Fitting a minibinder to an SDR family oxidoreductase

The binder covers a strand of the target and the helical surfaces beside it, a patch with both nonpolar and charged side chains. The target is an SDR family NAD(P)-dependent oxidoreductase from Alphaproteobacteria, and the binder is a 71-residue miniprotein. All structures and binding changes described here are computational predictions, not experimental observations.

Target sequence: MAMLDGKTVLLTGATGHIAYSTSKAAVVAFTLNLARDYAPDGIRVNAVASGEVRTPMLESNLARTGCGLDDLTALVTYGRIGEPEEIAALTAFLASDEAGYLCGSVVEITGAQAVA

Starting binder: MRSFEFYNNFYEDEVLSPESRKIAKRILRKIRENFSDVRIRVRLLSPNAFVIELTFEGDPDEPIYLVINIR

Computed backbone of the complex, before any changes:
Amino acid sequence: MAMLDGKTVLLTGATGHIAYSTSKAAVVAFTLNLARDYAPDGIRVNAVASGEVRTPMLESNLARTGCGLDDLTALVTYGRIGEPEEIAALTAFLASDEAGYLCGSVVEITGAQAVA
Amino acid sequence: MRSFEFYNNFYEDEVLSPESRKIAKRILRKIRENFSDVRIRVRLLSPNAFVIELTFEGDPDEPIYLVINIR
Repeated sequence: MAMLDGKTVLLTGATGHIAYSTSKAAVVAFTLNLARDYAPDGIRVNAVASGEVRTPMLESNLARTGCGLDDLTALVTYGRIGEPEEIAALTAFLASDEAGYLCGSVVEITGAQAVA
Repeated sequence: MRSFEFYNNFYEDEVLSPESRKIAKRILRKIRENFSDVRIRVRLLSPNAFVIELTFEGDPDEPIYLVINIR
């Protein structure tokens, strides 16, 4: 069952989550398929799915809307949003030889924030 | 049809082998075939690794990064 409210679509029988959940599921499948196709050639494919990150765009949006960072932070289960350097560090690790057995993984770096 | 954009301070064809460039182009084509409302940026991390940033129209502040190692 689908319910439209002008911003989201909720599917009965799923965990009830919207465009982000659909896009993430598609990326997970796509990542695994690429990894399987190219692993015999020694090529690794992994993905990073980030949550809220303190970017210049986010800071500009907060200033424009008058919303406080504390309001946004309260929505993140871990109690803070991420920094760009934290995403970059994970990306660098996945690109390194230290991650040599990771192939076909989608790593969420979201502060345990549920997508809703 | 949507255009694909490359944003990269270090993107140079001379860094990747002809075979690696073919693989990258093939992956980009597969992305275009599977995702219609996505902005794509490619960033070269090293001679053997690159990142494809996928920004979905519905979630412009939460891109997904494909990290690809070409041996």

At the start, the binder's third strand pairs with target R44, N46 and V48 through backbone hydrogen bonds, while its first helix lies against target F30, L34 and Y38. Replacements are always in the binder, and each design is compared with the parent sequence, meaning the best one so far.

Problem: What does F35V+E62K+Y65W do in the binder's loops and third strand?

Solution: Predicted binding is essentially unchanged, so the parent sequence stays. K62 turns a like-charge pairing with target E52 into a salt bridge, and W65 adds target S50 to its contacts. The smaller V35 reaches target S23 but gives up A26 and F30, so gains and losses may cancel.

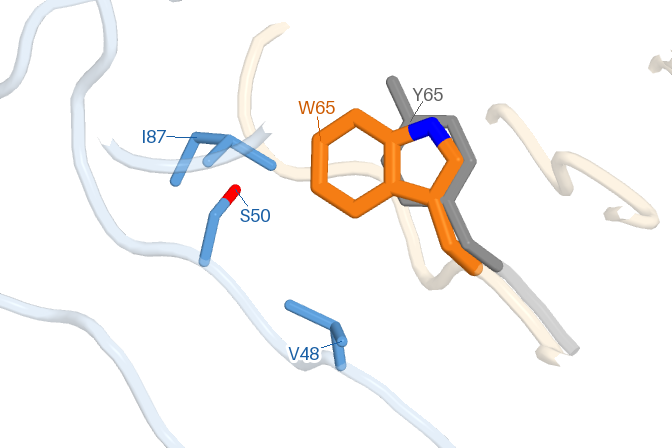
Y65W beside target V48, S50 and I87, with the old side chain gray, the new one orange and target residues blue. Throughout, dashed lines are the polar contacts of just the one model drawn; the text counts only contacts that most of the models share.

Problem: How does the binder fare with larger side chains at I23W+F56Y+V67M?

Solution: It ranks far worse, and the design is dropped. In the helix, W23 extends from target I43 to Y38 and D41. In the strands, Y56 trades target V27 for S23, and M67 adds target T91. The binder shifts and loses touch with target G51 and I87, suggesting that the extra bulk disturbs its seating.

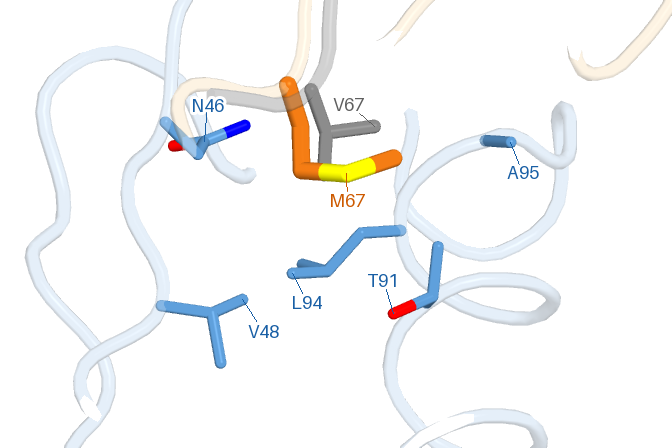
V67M among target N46, V48, T91, L94 and A95.

Problem: What follows from I64T+L66E in the third strand?

Solution: A large predicted loss follows. Binder I64 and L66 cover target V27 and F30, but the new design docks differently, with E66 against target T12 and T64 only grazing the surface. A hydroxyl and a charge probably suit the original nonpolar patch poorly, and neither is kept.

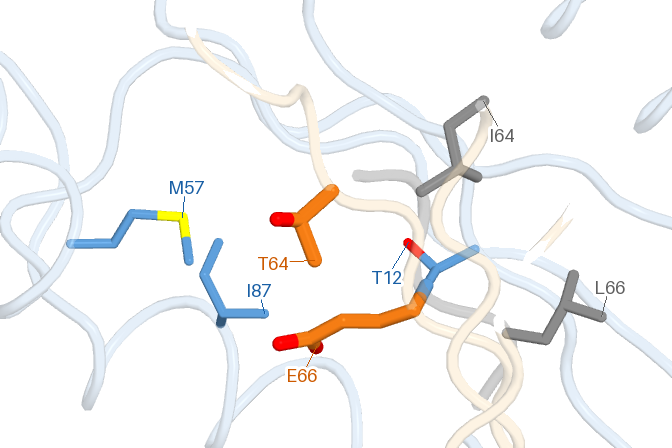
I64T+L66E near target T12, M57 and I87, with the old binder overlaid on the new placement.

Problem: What is the effect of the conservative pair I31V+V51L?

Solution: The design ranks about the same and is not adopted. In the helix, V31 meets target F30 just as isoleucine does. In the second strand, position 51 only brushes target T91 with either side chain.

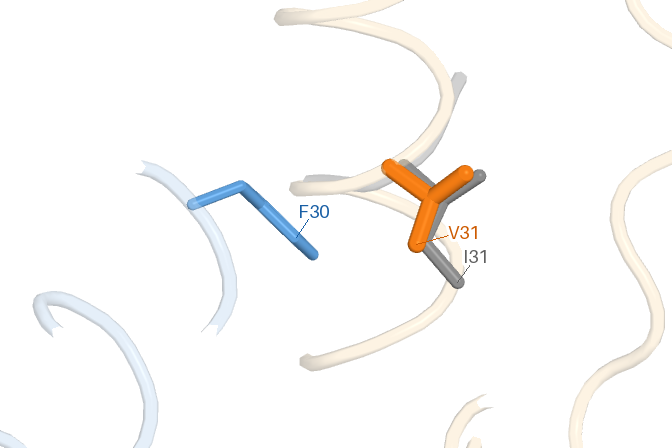
I31V next to target F30.

Problem: What happens with F35A+I68Q, in the loop after the helix and the third strand?

Solution: The design is predicted to bind far worse and is discarded. In the parent sequence, F35 covers target A26, V27 and F30, and I68 rests on target V45. The variant cannot be placed reliably, so its contacts are unknown, though lost nonpolar coverage is a plausible cause.

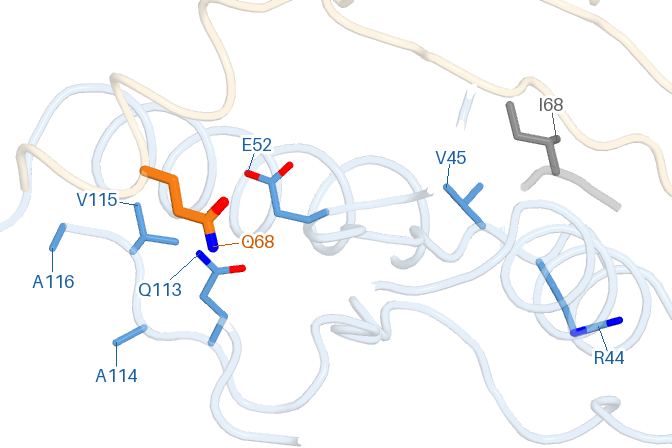
I68Q near target R44 and V45, with the variant overlaid on the earlier design's placement.

Problem: Where does I31A+F56N+N69D rank?

Solution: It ranks far below the parent sequence, which stays. A31 and N56 let go of target F30 and V27 respectively, and the binder shifts. On the third strand, D69 forms a salt bridge with target R44 but lacks asparagine's backbone bond to it. Removing hydrophobic side chains is the likely cost, although no replacement is tested alone.

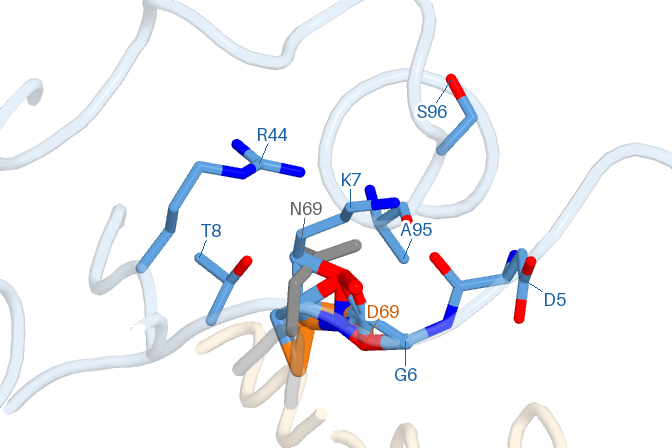
N69D among target K7, T8, R44 and A95.

Problem: How does the helix respond to the nonpolar pair K30L+N34I?

Solution: The modelled interaction holds about level, and neither replacement is kept. Both positions still touch target F30, while the salt bridge from binder K30 to target D37 disappears. That bridge may be worth little, or the greasier contacts may make up for it.

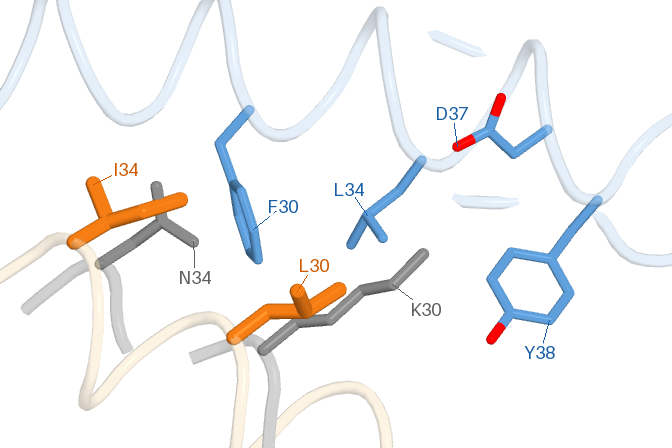
K30L+N34I facing target F30, L34, D37 and Y38.

Problem: What comes of F56A+V67F, which removes a ring from the second strand and adds one to the third?

Solution: Predicted binding is greatly reduced, so the parent sequence stands. A56 no longer reaches target V27. F67 keeps its backbone bond to target N46 but exchanges target A95 for V48 and T91, and the binder shifts. A gap at position 56, crowding at 67, or both could be responsible.

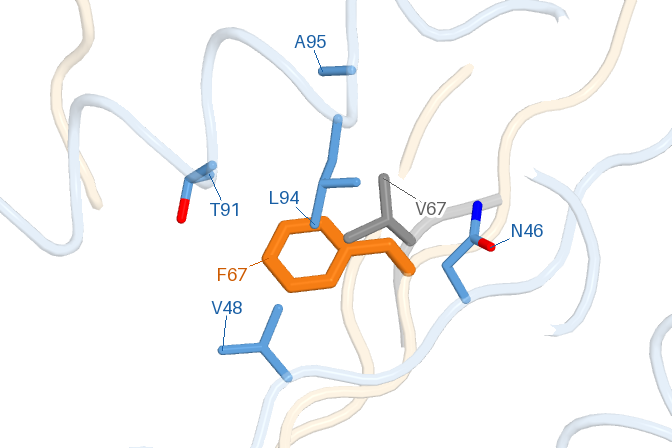
V67F among target N46, V48, T91, L94 and A95.

Problem: How does I31F+R71M, in the helix and at the binder's last residue, compare?

Solution: It ranks worse and is set aside. F31 spreads from target F30 to V27 and L34, and M71 makes a backbone bond to target G42, which arginine simply rests against. However, binder I27 loses target L34, and binder K30 loses its salt bridge. The ring may gain its contacts by displacing its neighbours.

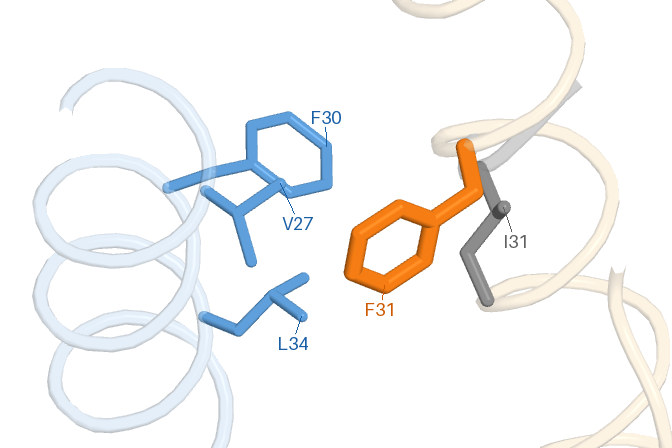
I31F against target V27, F30 and L34.

Problem: What does K30L+F35L+I64F change?

Solution: There is no clear predicted gain or loss, and the parent sequence remains. F64 reaches beyond target V27 to Y20, S23, K24 and A49. Meanwhile L35 all but leaves the target helix, and L30 cannot form the salt bridge to target D37. Coverage added in one place may be offset in another.

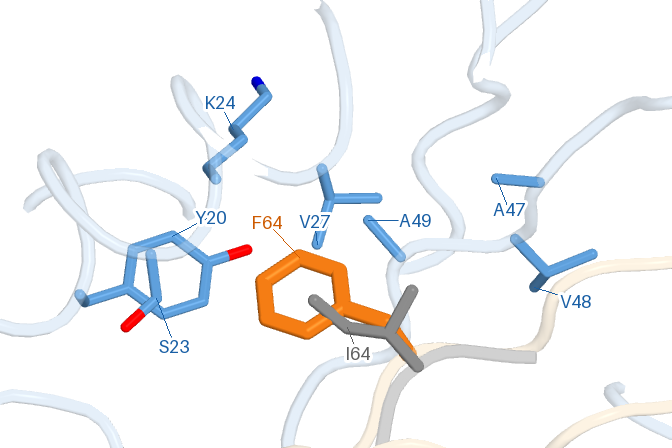
I64F among target Y20, S23, K24, V27 and A49.

Problem: What results from altering charges with E62R+N69D?

Solution: Predicted binding is improved, and this design becomes the parent sequence. R62 stays against target G51 and E52 without glutamate's like charge. D69 adds a salt bridge to target R44 and this time preserves the backbone bond. Better charge matching at either end of the strand could explain the gain, but the two effects are not separated.

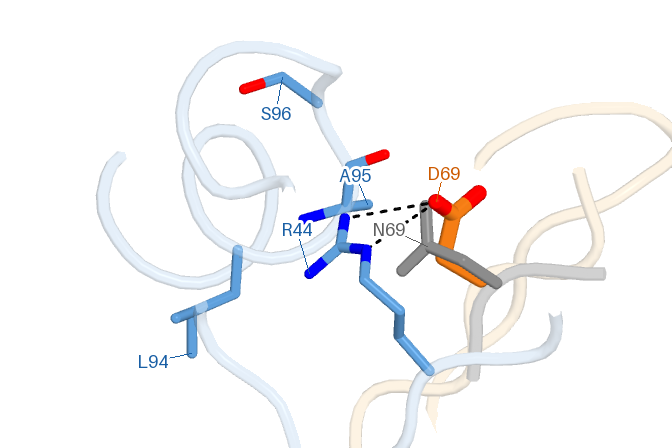
N69D beside target R44, L94, A95 and S96.

Problem: How does S3R+I64F+I70V fare on this background?

Solution: It is predicted to bind better and takes over as the parent sequence. F64 retains target V27 and A49 and adds Y20, S23 and K24. V70 touches target I43 as isoleucine does, and position 3 has no lasting contact before or after. The ring is the likeliest contributor, now with binder F35 still in place, though this remains an inference.

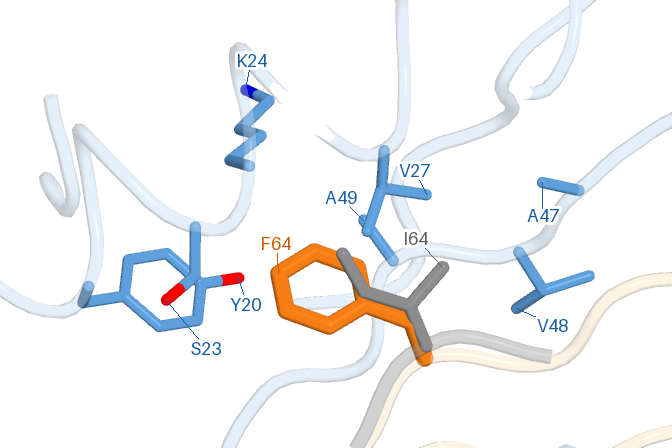
I64F with target Y20, S23, K24, V27 and A49 around it.

Problem: What do the arginines of E19R+S36R bring?

Solution: The ranking hardly moves, and they are not carried forward. Neither original residue holds onto the target. R19, in the helix, gains a hydrogen bond to the backbone of target D41, while R36 stays free in its loop. Such a peripheral bond may offer little over bonding to water.

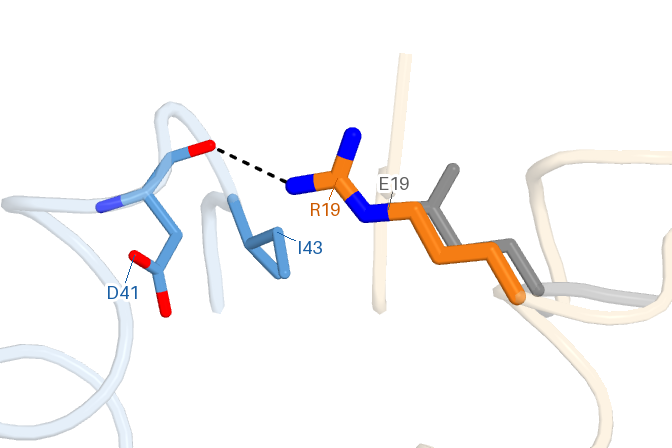
E19R near target D41 and I43.

Problem: What happens when the binder's loops receive M1P+D37G?

Solution: Predicted binding stays much the same, and the parent sequence is retained. Neither position engages the target steadily in either form, which fits the outcome.

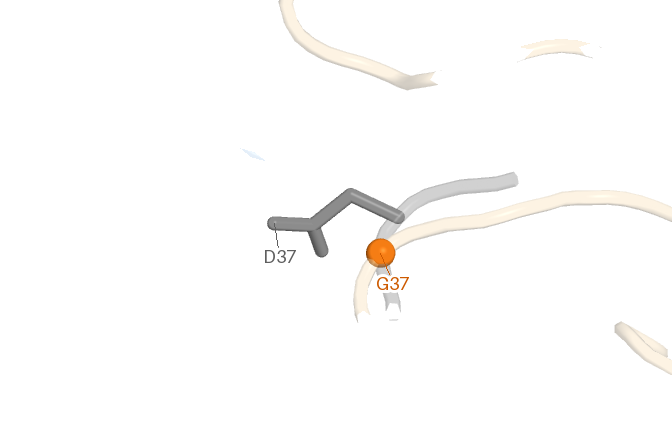
D37G in the binder, with no target residue near enough to show.

Problem: What is the result of placing lysines with I31K+R39K?

Solution: The modelled interaction gets much weaker, and the design is dropped. K31 scarcely reaches target F30, where isoleucine sits, and binder N34 loses that ring too. In the first strand, position 39 gives up only a glancing contact with target M57. A charge at the nonpolar contact between the helices is therefore the more probable cause.

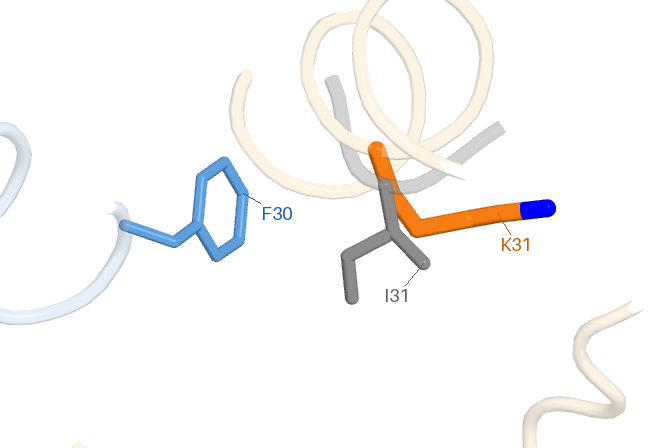
I31K beside target F30.

Problem: Where does F4L+D37G+E53Q leave the binder?

Solution: It ranks about level with the parent sequence, which is kept. These binder positions, in loops and the second strand, make no persistent target contact before or after.

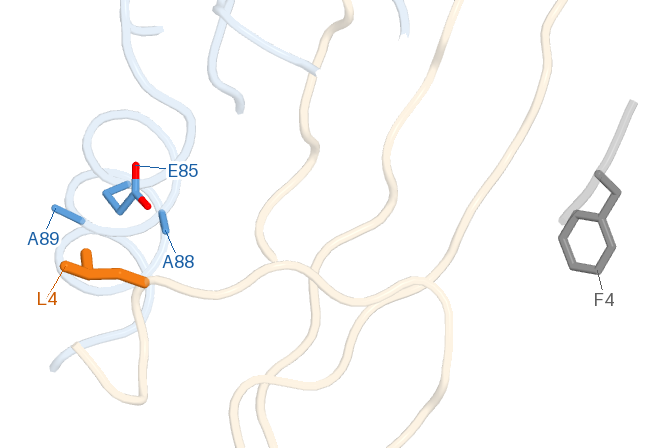
F4L near target E85, A88 and A89, with the old binder overlaid on the new placement.

Problem: What does R62N+F64L do at the entry to the third strand?

Solution: It brings a predicted loss and is not kept. N62 only skims the surface where arginine lies against target Y20, G51 and E52. L64 holds target V27 and A49 but falls short of Y20, S23 and K24. Both smaller side chains cover less of the target, so either may contribute.

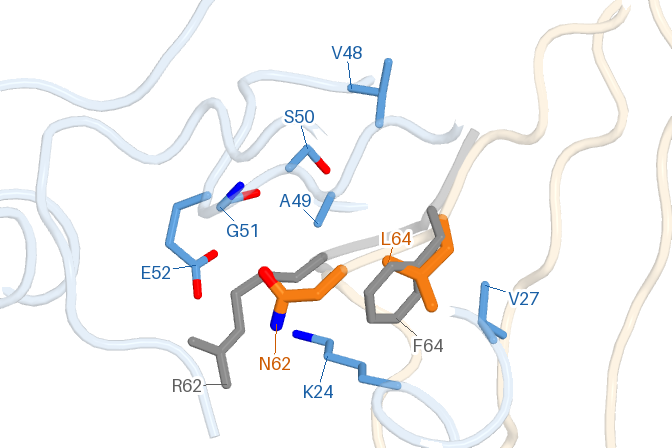
R62N+F64L near target K24, V27, A49, G51 and E52.

Problem: How does R62I+P63Q+Y65L perform in the same region?

Solution: Predicted binding is reduced, leaving the parent sequence in place. I62 leaves target G51 and E52 and lies on A19 and Y20, while Q63 lacks proline's backbone hydrogen bond with target S50. L65 still pairs with target V48 but loses I87. Together these changes probably loosen this end of the strand.

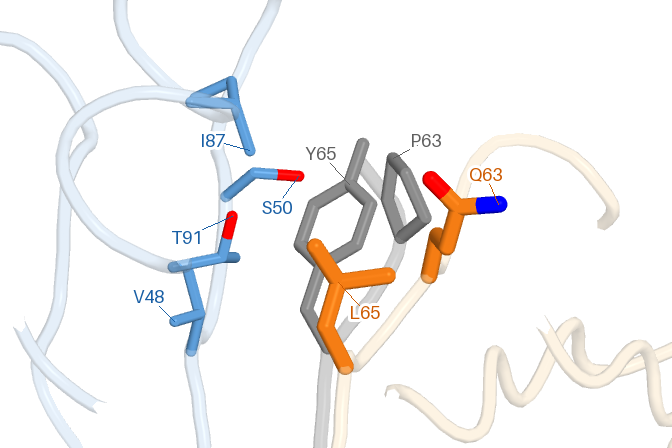
P63Q+Y65L beside target V48, S50, I87 and T91.

Problem: What comes of L45I+R62L?

Solution: Predicted binding is about unchanged, and the design is not adopted. In the first strand, I45 firms up a faint contact with target A95. L62 covers target Y20, G51 and E52 as arginine does, which suggests that a positive charge is not essential there.

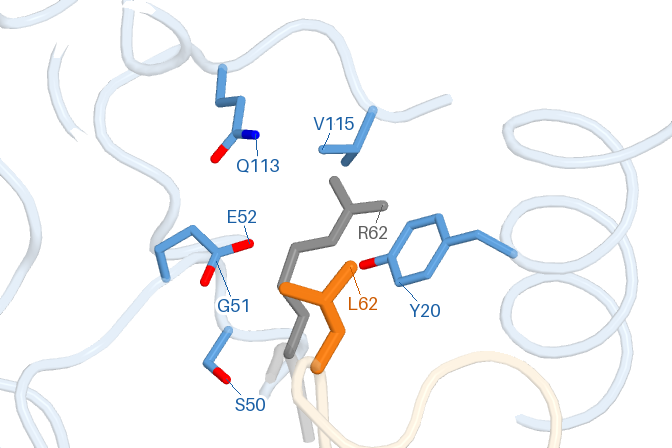
R62L among target Y20, S50, G51 and E52.

The best design overall carries S3R+E62R+I64F+N69D+I70V. It ranks far better than the start, and its interface is predicted with confidence.

Final binder: MRRFEFYNNFYEDEVLSPESRKIAKRILRKIRENFSDVRIRVRLLSPNAFVIELTFEGDPDRPFYLVIDVR

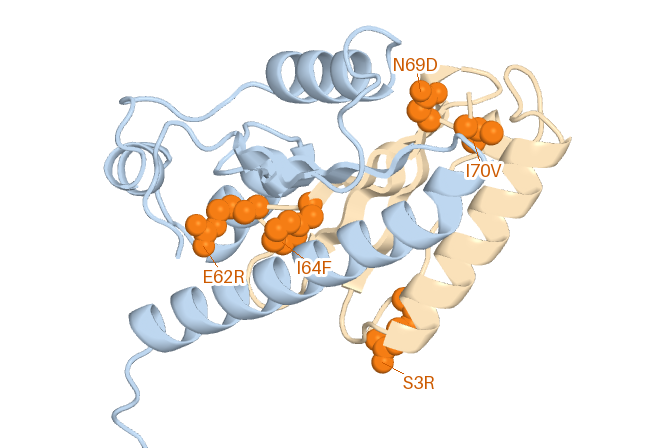
The whole final complex, with the target pale blue, the binder pale orange and side chains that differ from the start as orange spheres.

Against this target, the predictions favor a binder strand whose positions 65, 67 and 69 pair with the backbone of target V48, N46 and R44. Along it they prefer an aromatic residue at 65 reaching target I87, a compact valine at 67, and nonpolar residues at 66 and 68. The target helix around V27 and F30 is best covered by binder phenylalanines at 35, 56 and 64, with isoleucine or valine at 31.

At the strand's ends, the predictions favor aspartate at 69 facing target R44, proline at 63, and arginine or leucine at 62 against target Y20, G51 and E52. Because replacements come in groups, these preferences are inferred. The patterns to avoid are polar or very small side chains over the target's nonpolar patch, and extra bulk at binder 23, 31 or 67, where added contacts accompany weaker predicted binding.